Reading a nanobody interface on the toxin RelE

The surface this binder covers is a helical face of RelE, an addiction module toxin from Burkholderiales. Acidic side chains lie there among hydrophobic ones, so a partner meets both charges and nonpolar patches. The binder is a nanobody (VHH), with three variable loops called CDR1, CDR2 and CDR3.

Target sequence: MAALKVVKTDQFLADLEDVVMFIAQDNVLAAIDMEQHVHSQVDSLVDPNFPRRIGRVPGTLELVVHPNYVVVLQQTNTTVTAFNVLHVARQYP

Starting nanobody: EVQLVESGGGVVQPGGSLRLSCAASGFLIRDNWMYWYRQAAGIERELIAAISPFGRWRYVDSVKGRFTISRDNSENTMYLQMNSLRAEDTGLYYCARVERAPTSTGEPGPMNLSWGQGTLVTVSS

Computed backbone of the complex, before any changes:
């Protein structure tokens, strides 16, 4: 299978910044580590075999990046797009 | 090389204002989380404000409404506007960025905060 183009939306980036800001109140290094981890996991989606699961919203996929956080994805034959970072405990639509 | 140079500190009376600058070289501030910390005598440095690469900002409660972080990406400089200064704001102010060494394996390298020399703010009557 051909490699996918990975796209990160402005909303994904804003969501991730909110997570980073929340963690940084207690631990700036852990916050930056989480940000880099999420980016690295999303970047790995270039490989079509990297695990991603069927999302709760029809037509979406999810990437689990942390026990408390998922990234909402939409994928075509050539592109995977990260739209959001959601906290698992929130009521995911 | 990577450098952070703080300036703009001075002596000011309570209720006064100061504007601090953090000139950066060796990296682009627009690509980095940037932080302001302060250190009072005998106390560890404490985070007071942060600005994200996306341009969003956050402050600790003790400075909310009084301090404003901003940046000028064309000058590669971050600022801290400090208004309504209080005696407890006295201290050495540092700008900071997290450094991480790149690795060939993609695993995270060691992280440390990178600091400037600090600029002294004294609020006294």
């Amino acid at each position: 299978m051909a490699a996918l183009k990975v796209v990160k939306t402005d909303q994904f980036l804003a969501d991730l910044e909110d997570v980073v800001m929340f963690i940084a109140q207690d631990n700036v290094l852990a916050a930056i580590d989480m940000e880099q981890h999420v980016h690295s996991q999303v970047d790995s989606l270039v490989d079509p075999n990297f695990p991603r699961r069927i999302g709760r919203v029809p037509g979406t996929l999810e990437l689990v990046v942390h026990p408390n956080y998922v990234v909402v994805l939409q994928q075509t034959n050539t592109t995977v797009t990260a739209f959001n970072v959601l906290h698992v405990a929130r009521q995911y639509p | 090389e990577v450098q952070l140079v703080e300036s703009g500190g001075g002596v000011v009376q309570p209720g006064g204002s100061l504007r601090l600058s953090c000139a950066a070289s060796g990296f682009l501030i627009r690509d980095n989380w940037m932080y302001w910390y302060r250190q009072a005598a005998g106390i560890e440095r404490e985070l007071i404000a942060a600005i994200s690469p996306f341009g969003r900002w956050r402050y600790v409660d003790s400075v909310k409404g009084r301090f404003t972080i901003s940046r000028d990406n064309s000058e590669n400089t971050m600022y801290l506007q400090m208004n309504s200064l209080r005696a407890e704001d006295t201290g050495l102010y540092y700008c900071a960025r997290v450094e991480r060494a790149p690795t060939s394996t993609g695993e995270p390298g060691p992280m440390n905060l990178s600091w400037g020399q600090g600029t002294l703010v004294t609020v006294s009557s």

Residues are numbered sequentially along each chain, without an antibody numbering scheme. Every structure here, and every gain or loss in binding, is a computed estimate rather than a measurement. Each design makes one or two substitutions in the current lead, the best nanobody so far, which at first is the starting sequence.

1. R58P/L113F changes CDR2 and CDR3 of the starting nanobody, which has no reliable placement on the target and so no contacts to consult. How does this pair look for binding? Prediction: poor; binding deteriorates. The variant cannot be placed reliably either, so contacts offer no explanation, and the two substitutions cannot be judged separately. The starting sequence remains the current lead.

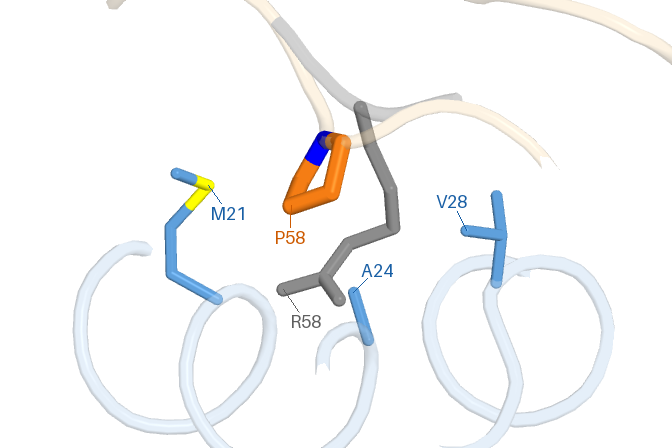
R58P near target M21, A24 and V28, with the old binder laid onto the new pose, the old side chain gray, the new one orange and target residues blue. These views use one predicted model apiece and draw its polar contacts as dashes; the text goes by what most predictions agree on, which may be fewer bonds.

2. N112Y replaces a small amide in CDR3, whose contacts are likewise unknown, with a large aromatic side chain. In what direction, if any, would it move binding to the target? Prediction: upward. The nanobody now takes a definite position, in which Y112 only grazes target L29. So light a touch hardly explains the gain, and the tyrosine may instead act on the shape of the loop. N112Y is carried forward.

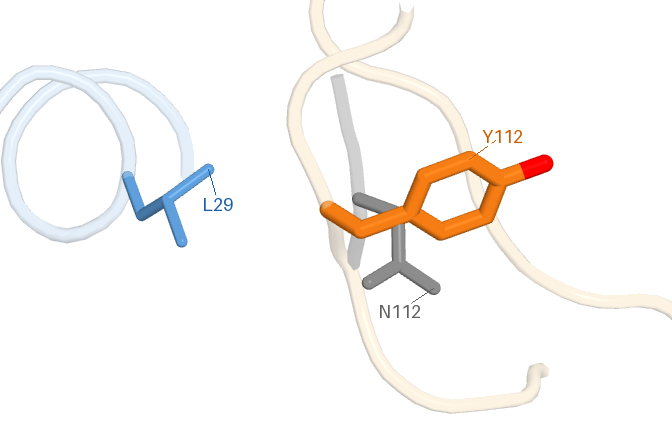
N112Y shown with target L29.

3. M111L alters the neighboring CDR3 position, where methionine rests against target L29, I32 and D33. Is this variant better, worse or a tie? Prediction: better. Leucine keeps I32 and D33 and gives up L29. It is hydrophobic like methionine but shorter and less flexible, and may settle against this part of the helix at a lower cost in freedom of movement. M111L joins the current lead.

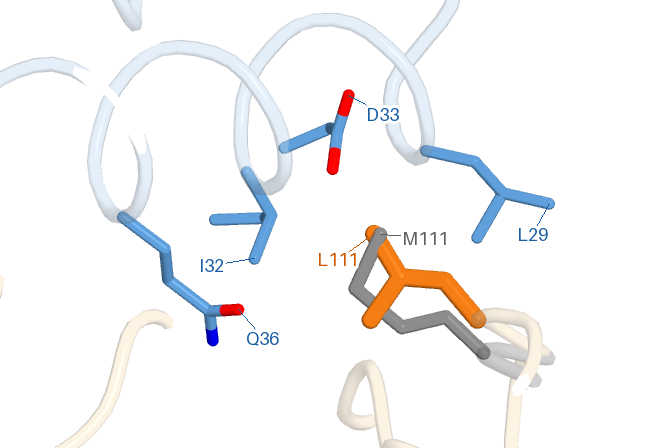
M111L beside target L29, I32, D33 and Q36.

4. Y35L/S52I changes two loops. In CDR1, Y35 leans on target V28, while in CDR2, S52 lies against target E17 and hydrogen-bonds to it. What is the outlook for binding? Prediction: very poor; binding deteriorates sharply. No dependable arrangement of the complex remains. Isoleucine cannot offer the hydroxyl that serine presents to the acid, and leucine has less reach than tyrosine, so either substitution could be responsible. Neither is kept.

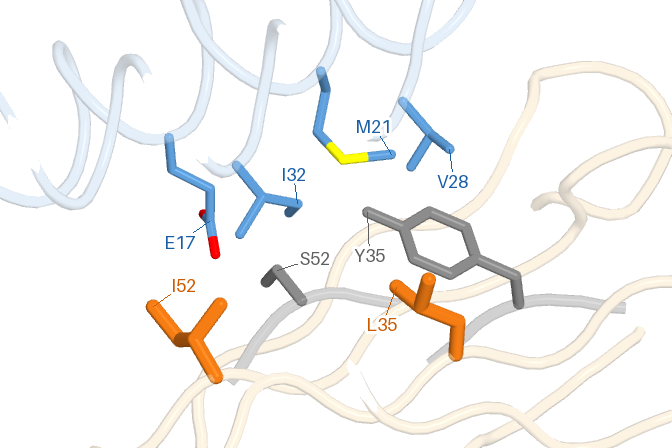
Y35L/S52I with target E17, M21, V28 and I32.

5. Y35I/F54R again replaces the tyrosine on target V28, together with a CDR2 phenylalanine that contacts target L13 and E17 and hydrogen-bonds to E17 through its backbone. Which way, if at all, would binding move? Prediction: downward. I35 only brushes target V28 and I32, and R54 retains just L13. Binder L47 picks up V28, but binder W33 and S52 stop packing against E17, and binder R56 loses its hydrogen bond to the backbone of target A14. The interface appears to shift broadly, and neither substitution can be blamed alone.

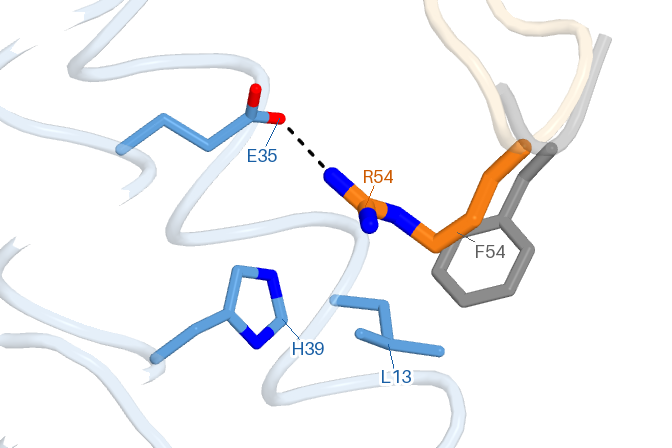
F54R near target L13, E35 and H39, with the old binder superimposed on the new pose.

6. V98Y enlarges a CDR3 valine that nestles against target L29 and I32. Which tag fits: better, worse or tie? Prediction: worse, by a wide margin. The nanobody no longer has a convincing position on the target. A plausible reading is that the space beside these two hydrophobic residues suits a compact side chain and cannot accommodate a tyrosine ring. Valine stays.

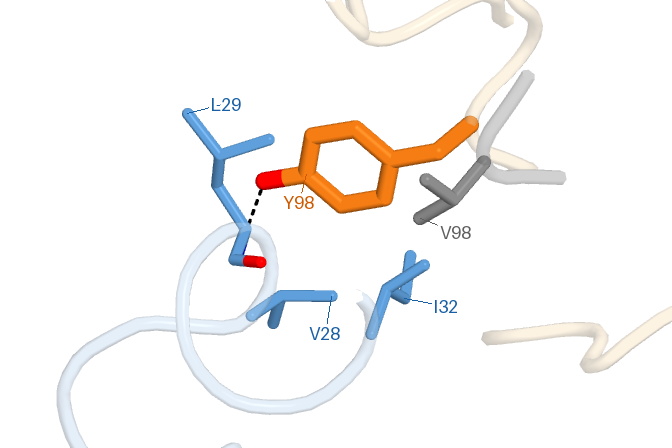
V98Y alongside target V28, L29 and I32.

7. R56N removes a CDR2 arginine that forms salt bridges with target E17 and D18, lies along E17 and hydrogen-bonds to the backbone of A14. How does it look for binding? Prediction: unfavorable; binding weakens. Asparagine manages only a hydrogen bond to E17. Being short and neutral, it probably cannot replace the reach and positive charge that arginine brings to this acidic patch. The current lead keeps R56.

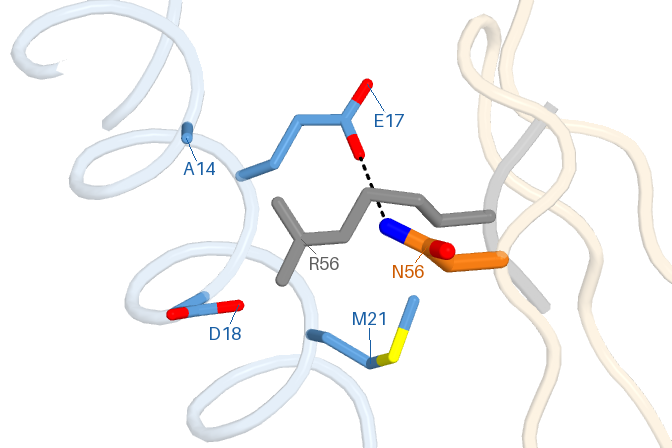
R56N with target A14, E17, D18 and M21.

8. V98T returns to the valine against target L29 and I32, keeping its branched shape but exchanging a methyl group for a hydroxyl. In what direction, if any, does binding go? Prediction: steeply downward. The complex cannot be modelled with confidence. Since threonine is about the size of valine, bulk alone cannot account for both results at this position. The site seems to need a side chain that is nonpolar as well as compact, perhaps because burying an unpaired hydroxyl is costly.

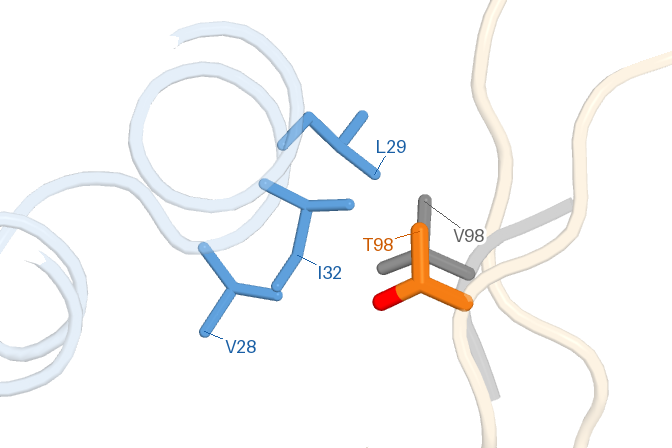
V98T beside target V28, L29 and I32.

9. L111P puts proline in place of the CDR3 leucine that sits on target I32 and D33. Better, worse or tie? Prediction: worse. Proline contacts target L29 and D33 but loses I32, while binder R56 gains a contact with target A14. The lost hydrophobic packing may matter, as may the restriction that the proline ring imposes on the loop backbone. Leucine is retained.

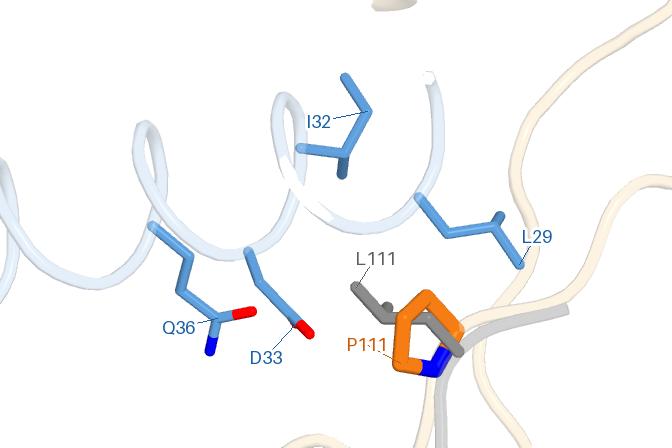
L111P shown with target L29, I32, D33 and Q36.

10. W57T trades a bulky CDR2 tryptophan, which only skims target M21, for a small polar residue. What are the prospects for binding? Prediction: promising; binding improves. Threonine touches M21 just as lightly, so the contacts do not explain the result. One possibility is that a large ring with little to do at the interface hinders the loop in some other way. W57T enters the current lead alongside M111L and N112Y.

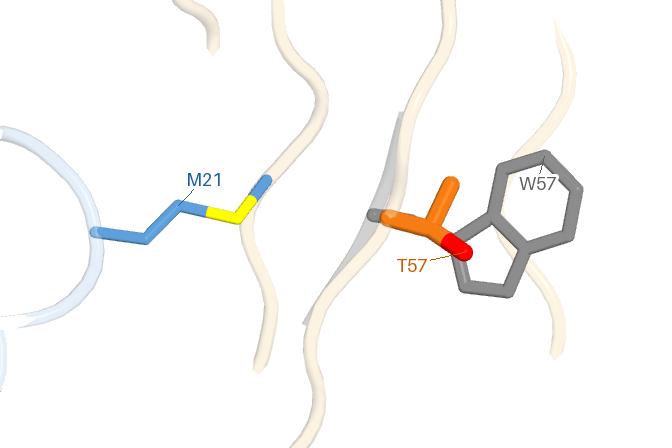
W57T near target M21.

11. L111I swaps the leucine on target I32 and D33 for its isomer, moving the side-chain branch closer to the backbone. Where would that take binding? Prediction: far downward. Like proline, isoleucine contacts target L29 and D33 and misses I32. This suggests that reaching I32 with the appropriate shape matters more than hydrophobicity alone, although the contacts do not explain why this drop is the larger one. The current lead is unchanged.

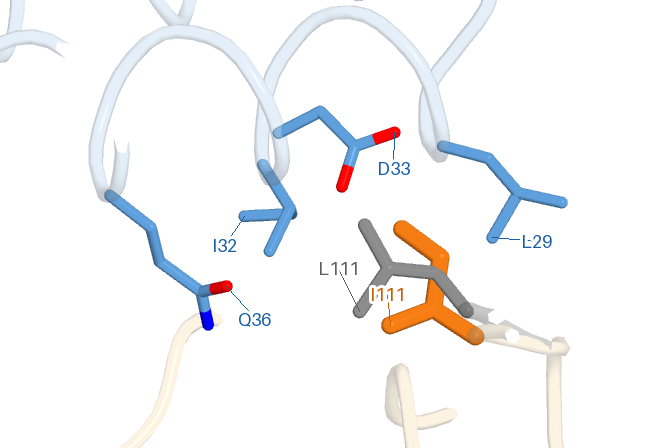
L111I alongside target L29, I32, D33 and Q36.

12. F54Y adds a hydroxyl to the CDR2 phenylalanine, which in the current lead lies against target L13, A14 and E17 and makes a backbone hydrogen bond to E17. Does the variant rate as better, worse or a tie? Prediction: worse. Tyrosine keeps only the packing against E17. New contacts arise between binder L47, A50 and R56 and target A24, M21 and A14, respectively, but apparently do not compensate. The hydroxyl may displace the ring enough to cost the loop its backbone hydrogen bond.

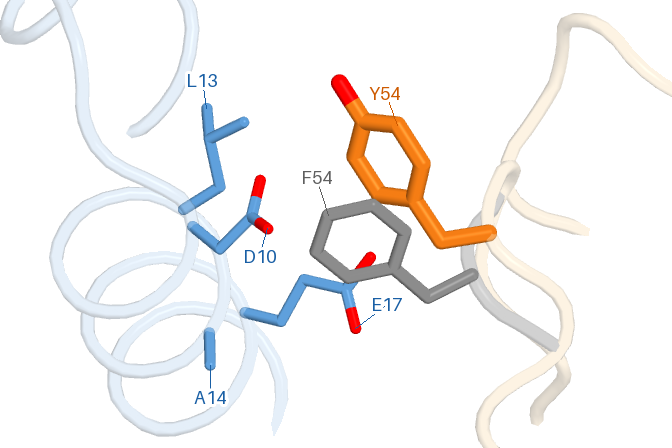
F54Y with target D10, L13, A14 and E17.

13. R100P replaces a CDR3 arginine that makes a salt bridge with target D33 and a hydrogen bond to target Q36. How does binding fare? Prediction: poorly; it declines. Proline has no lasting contact with the target. It supplies neither a charge nor a hydrogen-bond donor, which probably accounts for the loss, though it could also bend the loop. R100 stays in place.

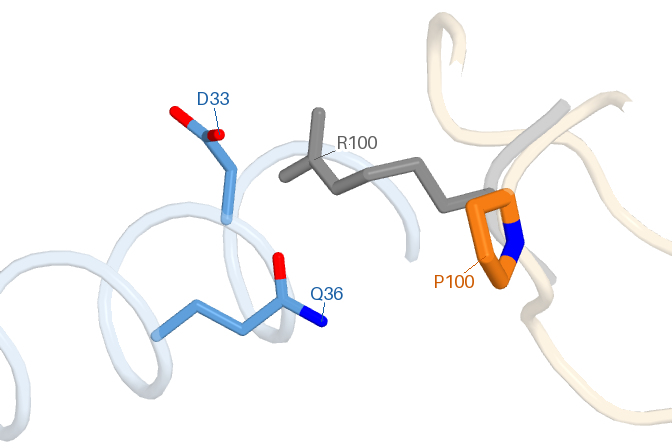
R100P beside target D33 and Q36.

14. W33K/R58S alters two residues that meet target M21. W33, in CDR1, also spans target E17, V20 and I32 and hydrogen-bonds to E35, while R58 approaches from CDR2. In which direction, if either, would binding shift? Prediction: strongly downward. The variant has no trustworthy binding position. Replacing a broad ring with a flexible, charged chain could leave the hydrophobic patch poorly covered, but shortening residue 58 may contribute too. Both substitutions are dropped.

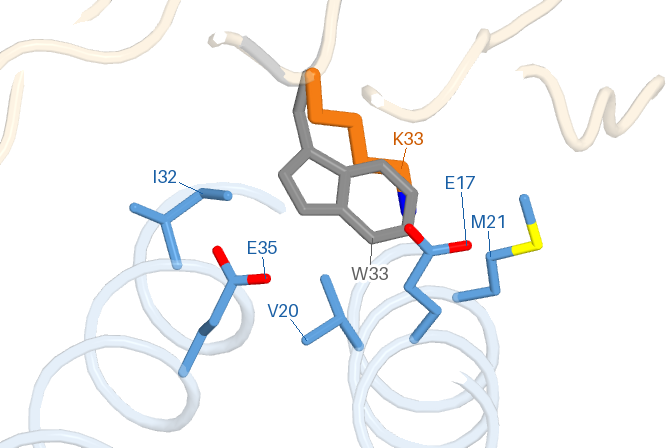
W33K near target E17, V20, M21, I32 and E35, with the variant laid onto the earlier design's pose.

15. W33Y/F54R replaces that same tryptophan, with its contacts to target E17, V20, M21, I32 and E35, and the phenylalanine on target L13, A14 and E17. Should this design be tagged better, worse or tie? Prediction: better. Y33 preserves the tryptophan's contacts, including the hydrogen bond to E35, and now also packs against E35. R54 lies on A14 and E17 and keeps the backbone hydrogen bond to E17. Binder A50 and S52 gain contact with target M21, while binder R56 loses its salt bridge to E17. The smaller ring may let CDR2 sit closer, and arginine may suit the acidic surroundings. Neither earns the credit alone, especially as F54R also appears in the lower-ranked design 5. Both are carried forward.

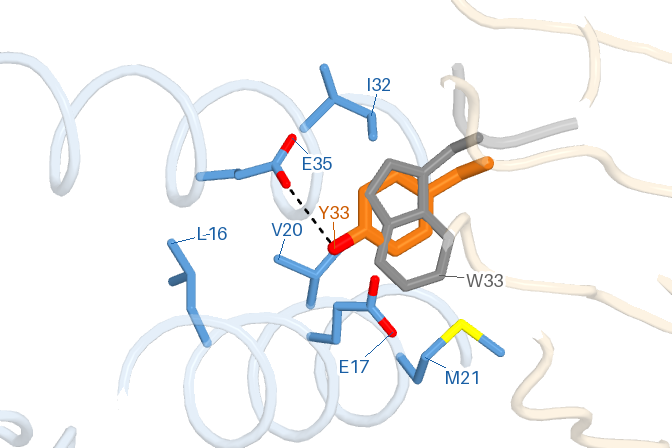
W33Y with target L16, E17, V20, M21, I32 and E35.

16. Y33P/P53W removes the tyrosine that covers target E17, V20, M21, I32 and E35, and enlarges a CDR2 proline that just brushes E17. How does this combination look for binding? Prediction: very poor; binding falls steeply. No reliable complex emerges. Proline offers neither the aromatic surface nor the hydroxyl of Y33, and tryptophan at position 53 might crowd or reshape CDR2, but these effects cannot be separated. The current lead stands.

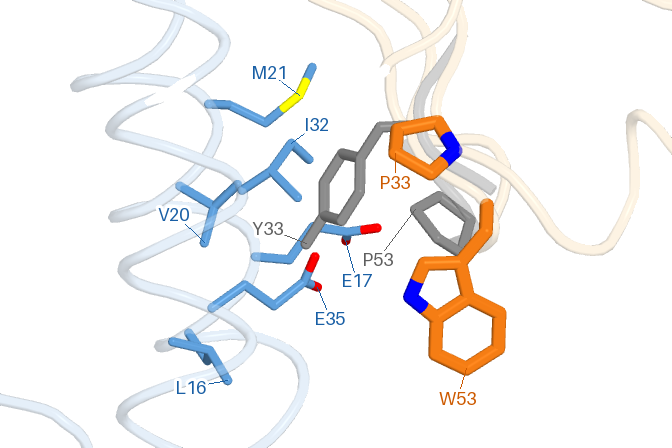
Y33P/P53W beside target L16, E17, V20, M21, I32 and E35.

The best design overall is design 15, which carries W33Y/F54R/W57T/M111L/N112Y. It is predicted to bind far better than the starting nanobody, with moderate confidence in its modelled interface.

Final sequence: EVQLVESGGGVVQPGGSLRLSCAASGFLIRDNYMYWYRQAAGIERELIAAISPRGRTRYVDSVKGRFTISRDNSENTMYLQMNSLRAEDTGLYYCARVERAPTSTGEPGPLYLSWGQGTLVTVSS

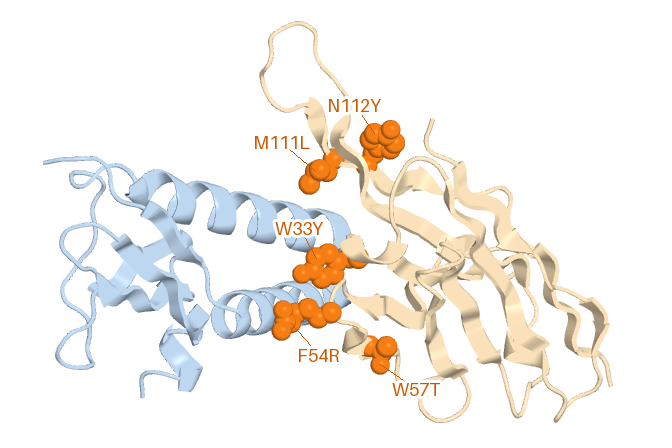
The whole final complex, with the target pale blue, the binder pale orange and the side chains that differ from the start as orange spheres.

What does this target want from a binder? Over its hydrophobic residues, the predictions favor closely fitted shapes. Binder position 33 suits an aromatic residue that covers target V20, M21 and I32 while hydrogen-bonding to E35. Binder V98 supplies a compact, nonpolar contact with target L29 and I32, and leucine is the best of the residues tried at 111, against target I32 and D33. Binder Y35 rests on target V28, and binder R58 meets target M21 and Q25, although neither is tested alone.

Around the acidic residues, the predictions favor positive charges and hydrogen-bond donors. Binder S52 and the backbone of R54 bond to target E17, and binder R56 pairs with target D18. Binder R100 reaches target Q36 and, in an earlier lead, D33. Where contact is light, threonine is favored over tryptophan at binder position 57, and tyrosine over asparagine at 112.

The predictions argue against removing the arginines at 56 and 100, adding bulk or polarity at 98, and placing proline at 111. They also disfavor the paired substitutions that remove the aromatic ring at 33 or 35. Even conservative substitutions deserve caution on this surface, since V98T, L111I and F54Y all lower predicted binding.